# Reshaping an antibody interface on a glutaredoxin family protein

The surface this antibody Fv covers on its target, a glutaredoxin family protein, is made largely of loops, bordered by short stretches of helix and strand. It mixes aromatic side chains with charged ones and exposed backbone. All structures and binding outcomes here come from a computational model that evaluates predicted interfaces, and none is measured.

Target sequence: MSEITLTLIGKPGCHLCDDAEAVVATVVKALPEQNIAVEELSIEDDKELFDSYWDQIPVLLINGKVHNYWRIDPERLTTALKELS

Starting antibody: VH: QVQLVQSGAEVKKPGASVKVSCKASGYTSTRYEIHWVRQAPGQGLEWMGTIFYGSGKPNYAQKFQGRVSMTRDTSTSTVYMELSSLRYEDTAVYYCARQDGYYDYDSSGSYIFAMQYWGQGTLVTVSS VL: QSVLTQPASVSGSPGQSITISCTGTSSDVGLLSYVSWYQQHPGKAPKLMIYEVSKRPSGVSSRFSGSKSGNTASLTISGLQAEDEADYYCFSEVNPDYLVFGGGTKLTVL

Backbone model:
């Protein structure tokens, strides 16, 4: 079964990161037929993540590829996920 | 007030390289992107790539991948775009443009995620 | 490949309203959710007029408004004035490695 992995990279206390989490949760909930795994990572926990993304968070990756920096549009994310299924 | 000042016009031969600078001044954070956009004579705007100023991480348009390099020097608040293996069709005005990024998350600032501040442009002429 | 299509030219008389379109392909639903619009007078750098579809930065006249419907974004200029005569470009992100301008629209004020 094909699995889509969403990786949301942020940090605690980041308001845009909280907004991005809410968008991802809403979109995933609206697509119950799809096999979607969501992981949330913090730049505070991983030096490689910090070095890569500190000035770009929140970052959403779809299967390891950057989808968006800073903000996530629910229509764009929904479309991208539907195209992968 | 943010200002972007670019280096002066250049004349280059085919096969050479050019390095254009873009220096920022004014009160500014380190959380922004610099886009490079060019415009050939009589033509539209063409996006070349972006560099995140803080990390120095670039994203290049596929058309320019392998010929373009974007770097920055935080000690002088300057971003550079270098285009190699120049051709006649690379004759254009080259612009740097700043897009503000995420502000400090302990403030409720409004963000403009668009190219709000532009340099004056740098004419690069490729001529034999 | 996603392409933003604009009319090559539009024209209007002083005081009228005009609209400049920017159309993506049907496969690019959501492409224009963050569209921005730039005005460029001859010999000058572009100026940001509209971002995120319909937002105006400080210092841009309320005569400029933006909207989106389906795969088409629109820039509307009301109360047309002579200084509005310029080239206008839409701009959007297809993905982080592919940001694209529309082909540009020359606005003539007659």
């Amino acid at each position: 079964m094909s699995e889509i992995t969403l990786t949301l990279i942020g940090k605690p206390g980041c308001h845009l990161c909280d907004d991005a989490e809410a968008v991802v949760a809403t979109v995933v909930k609206a697509l119950p037929e799809q096999n979607i795994a969501v992981e949330e990572l913090s730049i505070e926990d991983d030096k490689e993540l910090f070095d890569s993304y500190w000035d770009q968070i929140p970052v959403l990756l779809i299967n390891g590829k950057v989808h968006n920096y800073w903000r996530i549009d629910p229509e764009r994310l929904t479309t991208a996920l539907k195209e992968l299924s | 007030q943010v200002q972007l000042v670019q280096s002066g016009a250049e004349v280059k031969k085919p096969g050479a390289s050019v390095k254009v600078s873009c220096k920022a001044s004014g009160y500014t954070s380190t959380r922004y992107e610099i886009h490079w956009v060019r415009q050939a004579p009589g033509q539209g705007l063409e996006w070349m790539g972006t560099i995140f100023y803080g990390s120095g991480k670039p994203n290049y348009a596929q058309k320019f991948q392998g010929r373009v390099s974007m770097t920055r020097d935080t000690s002088t608040s300057t971003v550079y775009m270098e285009l190699s293996s120049l051709r006649y069709e690379d004759t254009a005005v080259y612009y740097c443009a700043r897009q503000d990024g995420y502000y400090d998350y302990d403030s409720s600032g409004s963000y403009i995620f668009a190219m709000q501040y532009w340099g004056q442009g740098t004419l690069v002429t490729v001529s034999s | 490949q996603s392409v933003l299509t604009q009319p090559a030219s539009v024209s209007g008389s002083p005081g009228q309203s005009i609209t400049i379109s920017c159309t993506g392909t049907s496969s690019d639903v959501g492409l224009l959710s963050y569209v921005s619009w730039y005005q460029q007078h001859p010999g000058k750098a572009p100026k940001l007029m509209i971002y995120e579809v319909s937002k105006r930065p400080s210092g841009v006249s309320s005569r400029f408004s933006g909207s989106k419907s389906g795969n088409t974004a629109s820039l509307t200029i009301s109360g047309l004035q002579a200084e509005d005569e310029a080239d206008y470009y839409c701009f959007s992100e297809v993905n982080p490695d592919y940001l694209v301008f529309g082909g540009g629209t020359k606005l003539t004020v007659l």

Numbering runs sequentially along each chain rather than following an antibody scheme. Antibody residues are marked heavy or light, and all others belong to the target.

At the start, the heavy chain covers the loop from Trp54 to Gln56, the aromatic pair Tyr69 and Trp70, and, through CDR-H3, Lys11 and Leu16. The light chain meets Tyr69, Arg71, Asp73 and Arg76. Each trial is built on and compared with the reference, the best design so far, which begins as the starting antibody.

## 1. Heavy F52N

With F52N in heavy CDR-H2, the antibody is predicted to bind far worse. Heavy Phe52 lies against Asp55, Gln56, Tyr69 and Trp70, bridging two stretches of the target. The variant cannot be placed reliably, so its contacts are unknown, but a small polar amide is probably a poor substitute for a broad ring beside these aromatics.

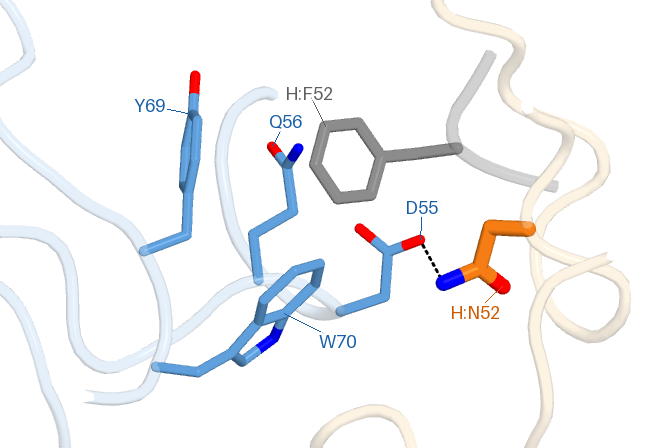
Heavy F52N beside Asp55, Gln56, Tyr69 and Trp70, with the old side chain gray, the new one orange and target residues blue. Throughout, dashed lines are the polar contacts of just the one model drawn; a bond that most other predictions lack is treated as absent in the text.

## 2. Heavy G54E

G54E, also in heavy CDR-H2, leaves predicted binding much worse. The glycine hydrogen-bonds to Asp55 through its backbone, and with glutamate the model finds no trustworthy arrangement. The change adds bulk at a close approach and negative charge near an aspartate, and either could be responsible.

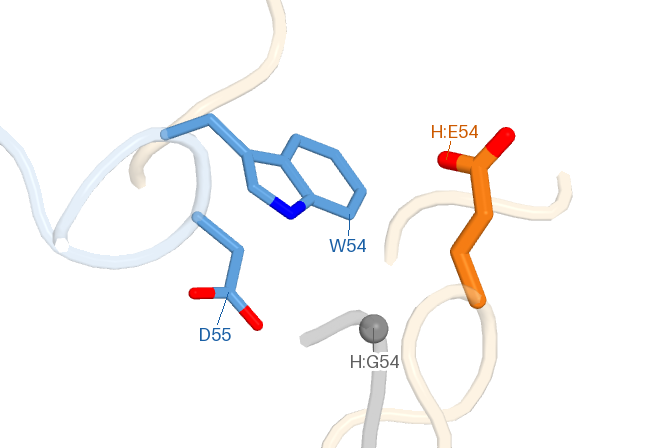
Heavy G54E with the target's Trp54 and Asp55.

## 3. Light S33L

The design carrying S33L in light CDR-L1 is predicted to bind worse. Light Ser33 rests against Asp73 and hydrogen-bonds to it. The variant's placement is uncertain, but leucine has no hydroxyl to offer and would likely set a hydrocarbon against a carboxylate. The starting antibody remains the reference.

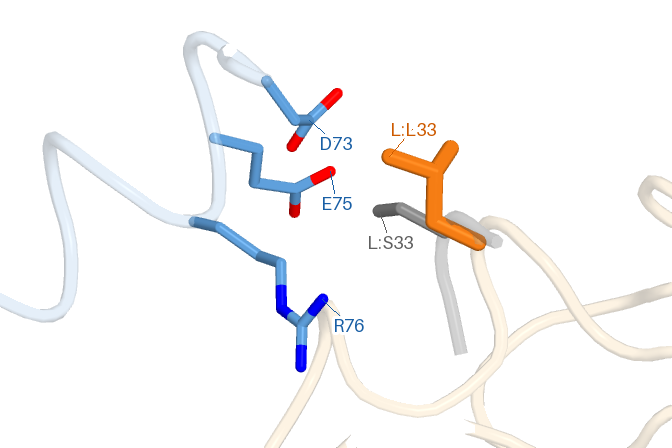
Light S33L near Asp73, Glu75 and Arg76.

## 4. Heavy Y102N and light V94E

Together, Y102N in heavy CDR-H3 and V94E in light CDR-L3 are predicted to bind far better, and both enter the reference. Heavy Tyr102 simply leans on Leu16, whereas asparagine keeps that contact and adds a hydrogen bond to the backbone of Ile57. Light Glu94 retains the valine's backbone hydrogen bond to Arg76, adds one to Asn68 and settles against Arg76, although it also brings its charge close to Asp73.

Hydrogen bonds appear elsewhere too: heavy Glu33 to Tyr69, heavy Lys57 to the Ser52 backbone, and heavy Tyr105 to His15, backbone to backbone. The whole interface seems to seat more closely, but the gain cannot be divided between the two changes.

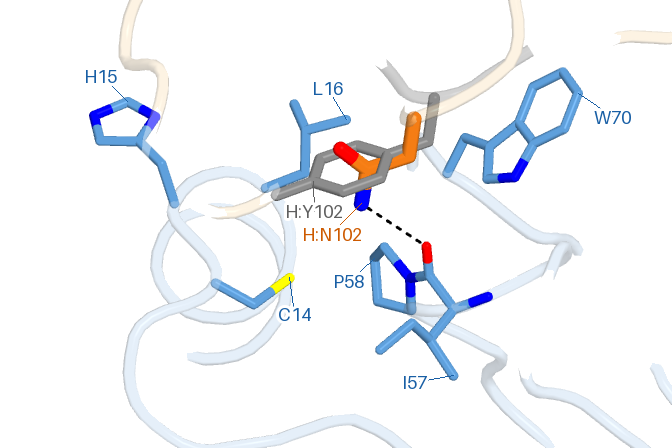
Heavy Y102N among Cys14, His15, Leu16, Ile57, Pro58 and Trp70.

## 5. Heavy G101L and S108T

Pairing G101L with S108T, both in heavy CDR-H3, gives a design predicted to bind much worse. Heavy Gly101 only grazes Trp70 and leucine presses against it, while threonine sits on His15 as serine does. However, heavy Arg31 leaves Trp54, and the hydrogen bonds from heavy Glu33 to Tyr69 and heavy Asn102 to Ile57 disappear. The added bulk may shift the loop, though neither change is tested alone.

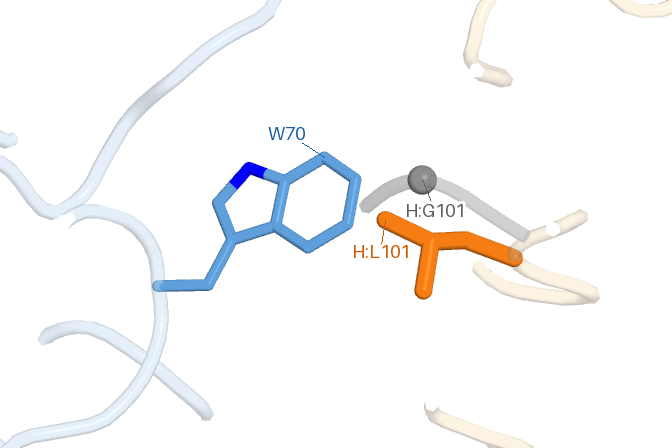
Heavy G101L beside Trp70, with the old binder laid onto the new pose.

## 6. Light P96G

Predicted binding becomes far worse with P96G in light CDR-L3. The proline lies along the strand formed by His67, Asn68 and Tyr69, where glycine holds no lasting contact. Light Glu94 also loses its backbone hydrogen bonds to Asn68 and Arg76, and light Leu31 comes away from Glu75. Proline probably supplies both a packing surface and the stiffness that positions its neighbours.

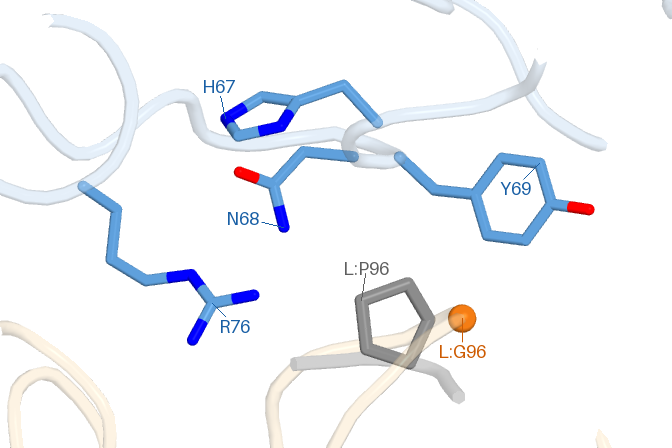
Light P96G with His67, Asn68, Tyr69 and Arg76.

## 7. Heavy F113L

The F113L variant, in heavy CDR-H3, is predicted to bind far worse. Phenylalanine spans Leu16, Trp70 and Arg71, and leucine keeps Trp70 and Arg71 but no longer reaches Leu16. Light Tyr34 moves its hydrogen bond from the backbone of Asp73 to that of Ile72, and light Glu94 stops packing against Arg76. Hydrophobicity alone seems insufficient at a site that suits the ring's reach and flat shape.

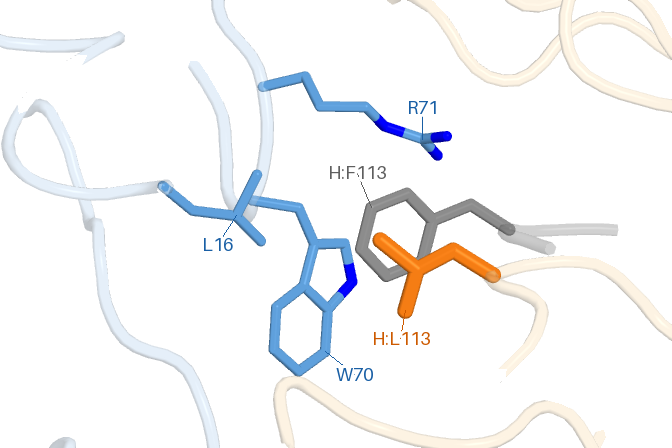
Heavy F113L with Leu16, Trp70 and Arg71.

## 8. Heavy S55E

After S55E in heavy CDR-H2, the antibody is expected to bind much worse. The serine hydrogen-bonds to Asp55 through both its backbone and its hydroxyl. No dependable structure emerges for the variant, but glutamate would replace a short donor with a longer side chain that repels the aspartate.

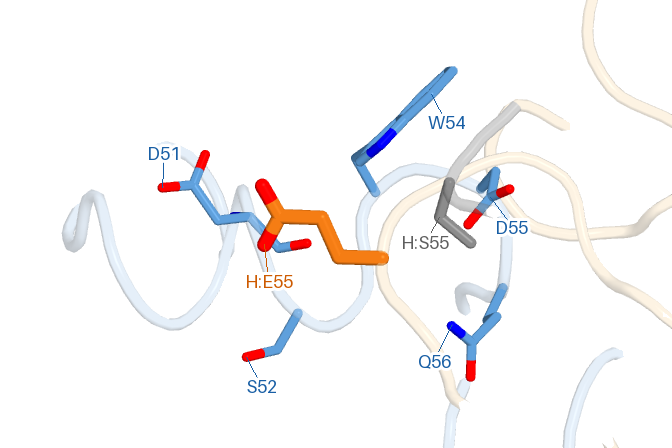
Heavy S55E near Asp51, Ser52, Trp54, Asp55 and Gln56, with the variant laid onto the earlier design's pose.

## 9. Heavy T30S and Y105F

Combining T30S in heavy CDR-H1 with Y105F in heavy CDR-H3 makes predicted binding worse. Heavy position 30 just brushes Trp54 with either side chain. Heavy Phe105 preserves the tyrosine's packing against Lys11, Cys14 and Ile57 and its backbone bond with His15, but lacks the hydroxyl that bonds to the Trp54 backbone. That loss is the likelier explanation, although a contribution from T30S cannot be excluded.

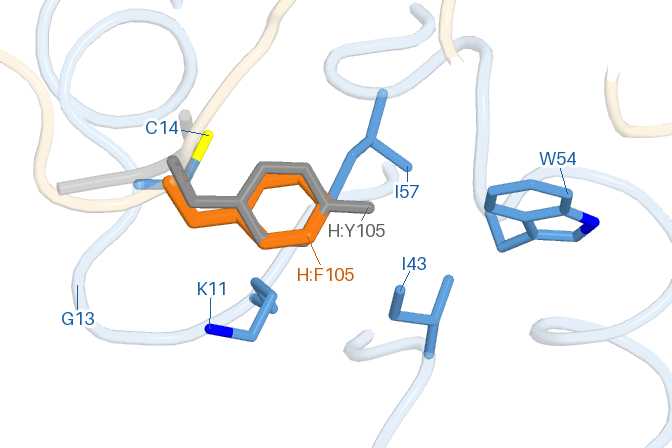
Heavy Y105F among Lys11, Gly13, Cys14, Ile43, Trp54 and Ile57.

## 10. Heavy S108P

S108P in heavy CDR-H3 is predicted to bind worse than the reference. Proline touches His15 as serine does, so the local contact explains little. Farther away, the hydrogen bonds from heavy Glu33 to Tyr69 and light Glu94 to Asn68 are lost, perhaps because a more constrained loop alters how the antibody sits.

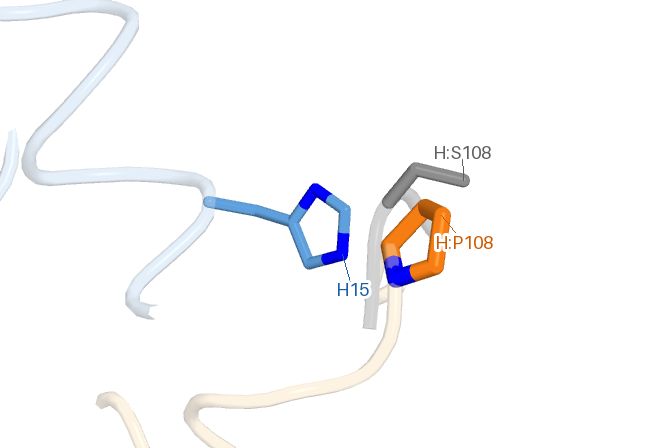
Heavy S108P against His15.

## 11. Heavy N102I

With N102I in heavy CDR-H3, the model predicts far worse binding. Isoleucine cannot make the asparagine's hydrogen bond to the Ile57 backbone, and it scarcely reaches Leu16. Because this change is made alone, it supports a real role for heavy Asn102. Despite the hydrophobic neighbours, the site appears to favor a compact polar group that can satisfy exposed backbone.

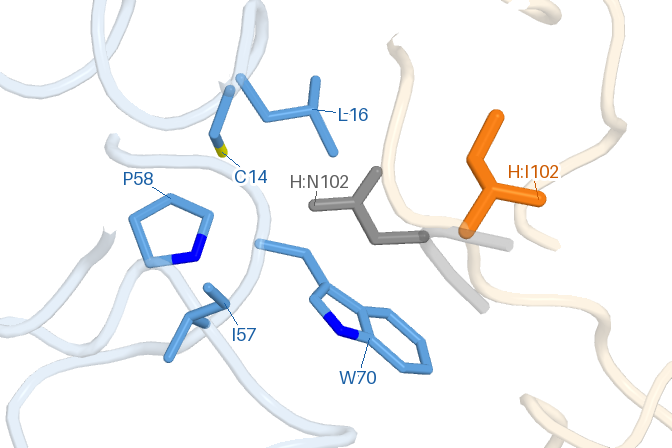
Heavy N102I among Cys14, Leu16, Ile57, Pro58 and Trp70.

## 12. Light L99R

L99R in light CDR-L3 yields a design predicted to bind better, which becomes the reference. Leucine makes no consistent contact with the target, whereas arginine hydrogen-bonds to Tyr69. Its length and terminal donors probably let it bridge a gap that leucine leaves open, so both antibody chains now hydrogen-bond to this tyrosine.

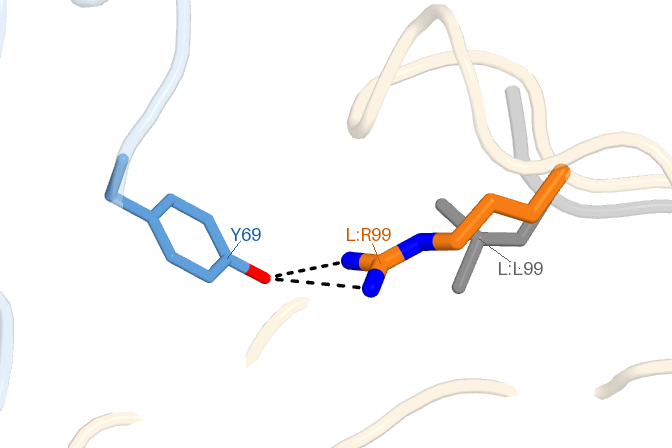
Light L99R beside Tyr69.

## 13. Heavy S55Y and G101F

The combination of S55Y in heavy CDR-H2 and G101F in heavy CDR-H3 is predicted to bind far worse. Large rings replace the serine that bonds to Asp55 and the glycine that skims Trp70, and the model can no longer position the antibody with confidence. Crowding is plausible at either site. That fits the earlier larger substitutions at both, but this trial cannot say which matters more.

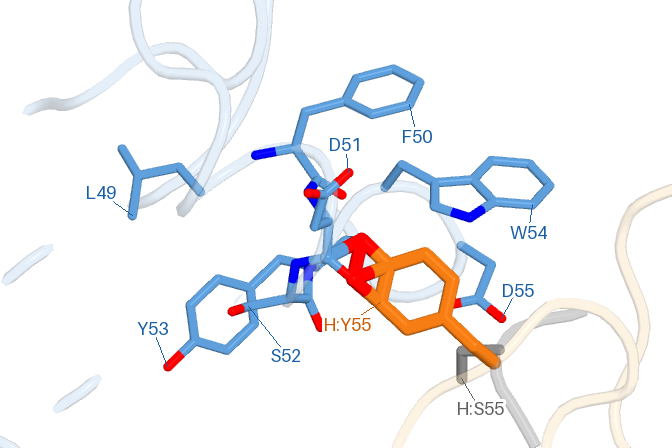
Heavy S55Y beside the target segment from Leu49 to Asp55.

## 14. Heavy M115L

M115L, near the base of heavy CDR-H3, is predicted to bind about the same, and the reference keeps its methionine. Neither side chain makes sustained contact with the target. Heavy Gln99 gains some packing against Trp70 without evident benefit. A conservative exchange away from the interface appears to be tolerated here.

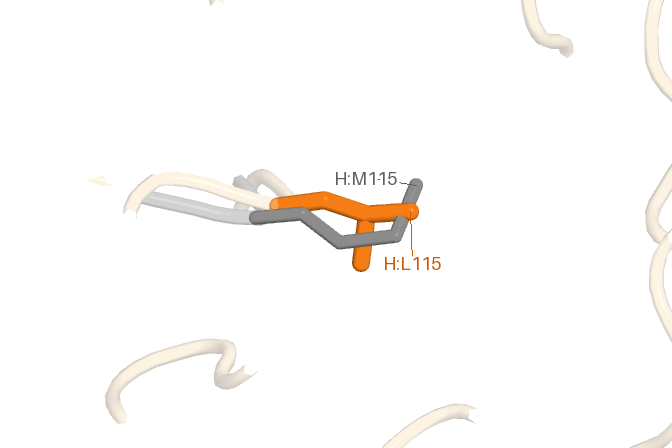
Heavy M115L, with no target residue close enough to be drawn.

## 15. Heavy Y105S

Making Y105S in heavy CDR-H3 results in much worse predicted binding. Serine finds a hydrogen bond to the Gly13 backbone and touches His15, but gives up the tyrosine's packing against Lys11, Cys14 and Ile57 and its bonds to the His15 and Trp54 backbones. Heavy Asn102 loses its bond to Ile57 and heavy Ser108 leaves His15, while heavy Ser55 gains contact with Trp54.

Read alongside the phenylalanine variant, this suggests that the ring anchors the loop and holds the hydroxyl where it can reach Trp54.

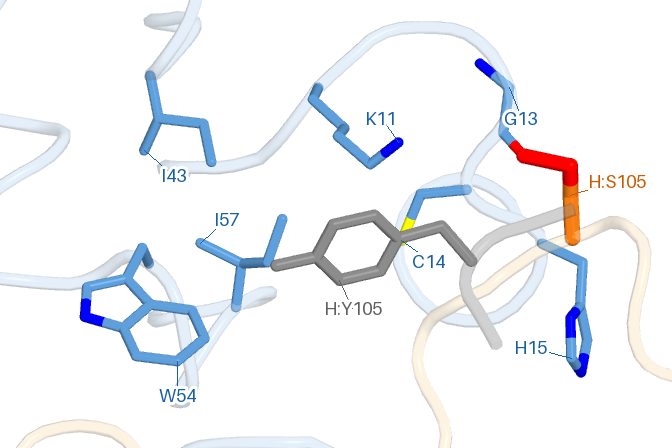
Heavy Y105S among Lys11, Gly13, Cys14, His15, Ile43, Trp54 and Ile57.

## 16. Heavy N102L and light R99Y

A design with N102L in heavy CDR-H3 and R99Y in light CDR-L3 is expected to bind far worse. Neither new side chain stays in touch with the target, so the asparagine's contacts with Leu16 and Ile57 and the arginine's bond to Tyr69 all go. Heavy Glu33 also lets go of Tyr69, and light Leu31 of Glu75. The individual costs are unknown, but the result agrees with the single changes that favor heavy Asn102 and light Arg99.

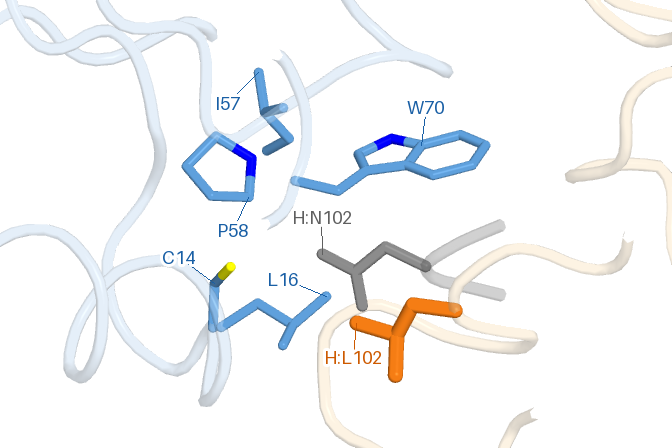
Heavy N102L among Cys14, Leu16, Ile57, Pro58 and Trp70.

## 17. Light Y34W

With Y34W in light CDR-L1, the antibody is predicted to bind better, and the change joins the reference. Tyrosine lies against Arg71 and Asp73 and hydrogen-bonds to the Asp73 backbone. Tryptophan gives up that bond but extends the packing to Ile72, and light Glu94 no longer sits close to the like charge of Asp73. Broader coverage and reduced repulsion may together outweigh the lost hydrogen bond.

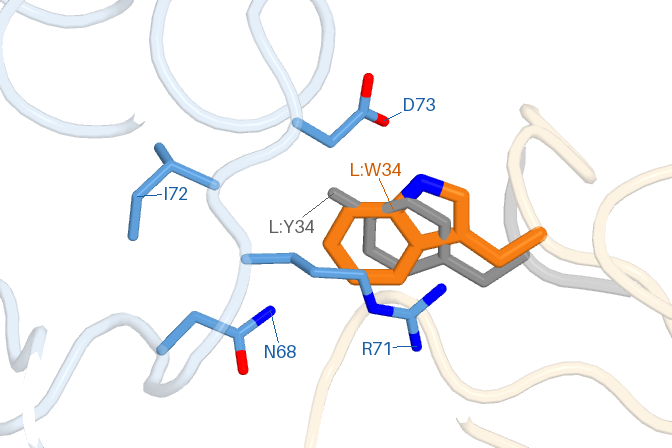
Light Y34W with Asn68, Arg71, Ile72 and Asp73.

## The resulting antibody

The best design carries heavy Y102N and light Y34W, V94E and L99R. It is predicted to bind far better than the starting antibody, and its interface is modelled with confidence.

Final antibody: VH: QVQLVQSGAEVKKPGASVKVSCKASGYTSTRYEIHWVRQAPGQGLEWMGTIFYGSGKPNYAQKFQGRVSMTRDTSTSTVYMELSSLRYEDTAVYYCARQDGNYDYDSSGSYIFAMQYWGQGTLVTVSS VL: QSVLTQPASVSGSPGQSITISCTGTSSDVGLLSWVSWYQQHPGKAPKLMIYEVSKRPSGVSSRFSGSKSGNTASLTISGLQAEDEADYYCFSEENPDYRVFGGGTKLTVL

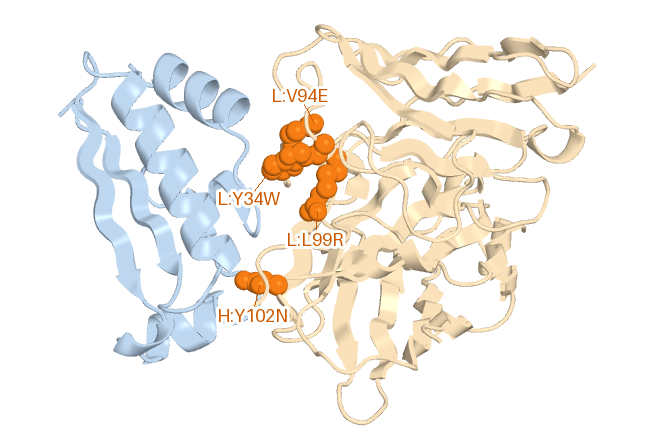
The final complex, with the target pale blue, the binder pale orange and side chains that differ from the start as orange spheres.

## What this target wants from a binder

The predictions favor aromatic side chains over the stretch from Tyr69 to Asp73: heavy Phe52 against Tyr69 and Trp70, heavy Phe113 spanning Leu16, Trp70 and Arg71, and light Trp34 along Arg71 to Asp73. Heavy Tyr105 provides another anchor against Lys11, Cys14 and Ile57, probably helped by its hydroxyl, and light Pro96 braces CDR-L3 against Asn68 and Tyr69.

Around these, they favor hydrogen-bond partners of the proper length: heavy Asn102 for the Ile57 backbone, light Arg99 for Tyr69, heavy Ser55 for Asp55 and light Ser33 for Asp73. The final model also has salt bridges from light Glu52 and Glu93 to Arg71, which no trial tests, and backbone bonds from light Glu94, a change made only in combination.

The predictions argue against acidic or bulky side chains at heavy positions 54 and 55, hydrophobic replacements for heavy Asn102 or light Ser33, proline at heavy position 108 and, less certainly, bulk at heavy position 101. Shrinking an aromatic anchor or removing the light-chain proline carries a large predicted cost.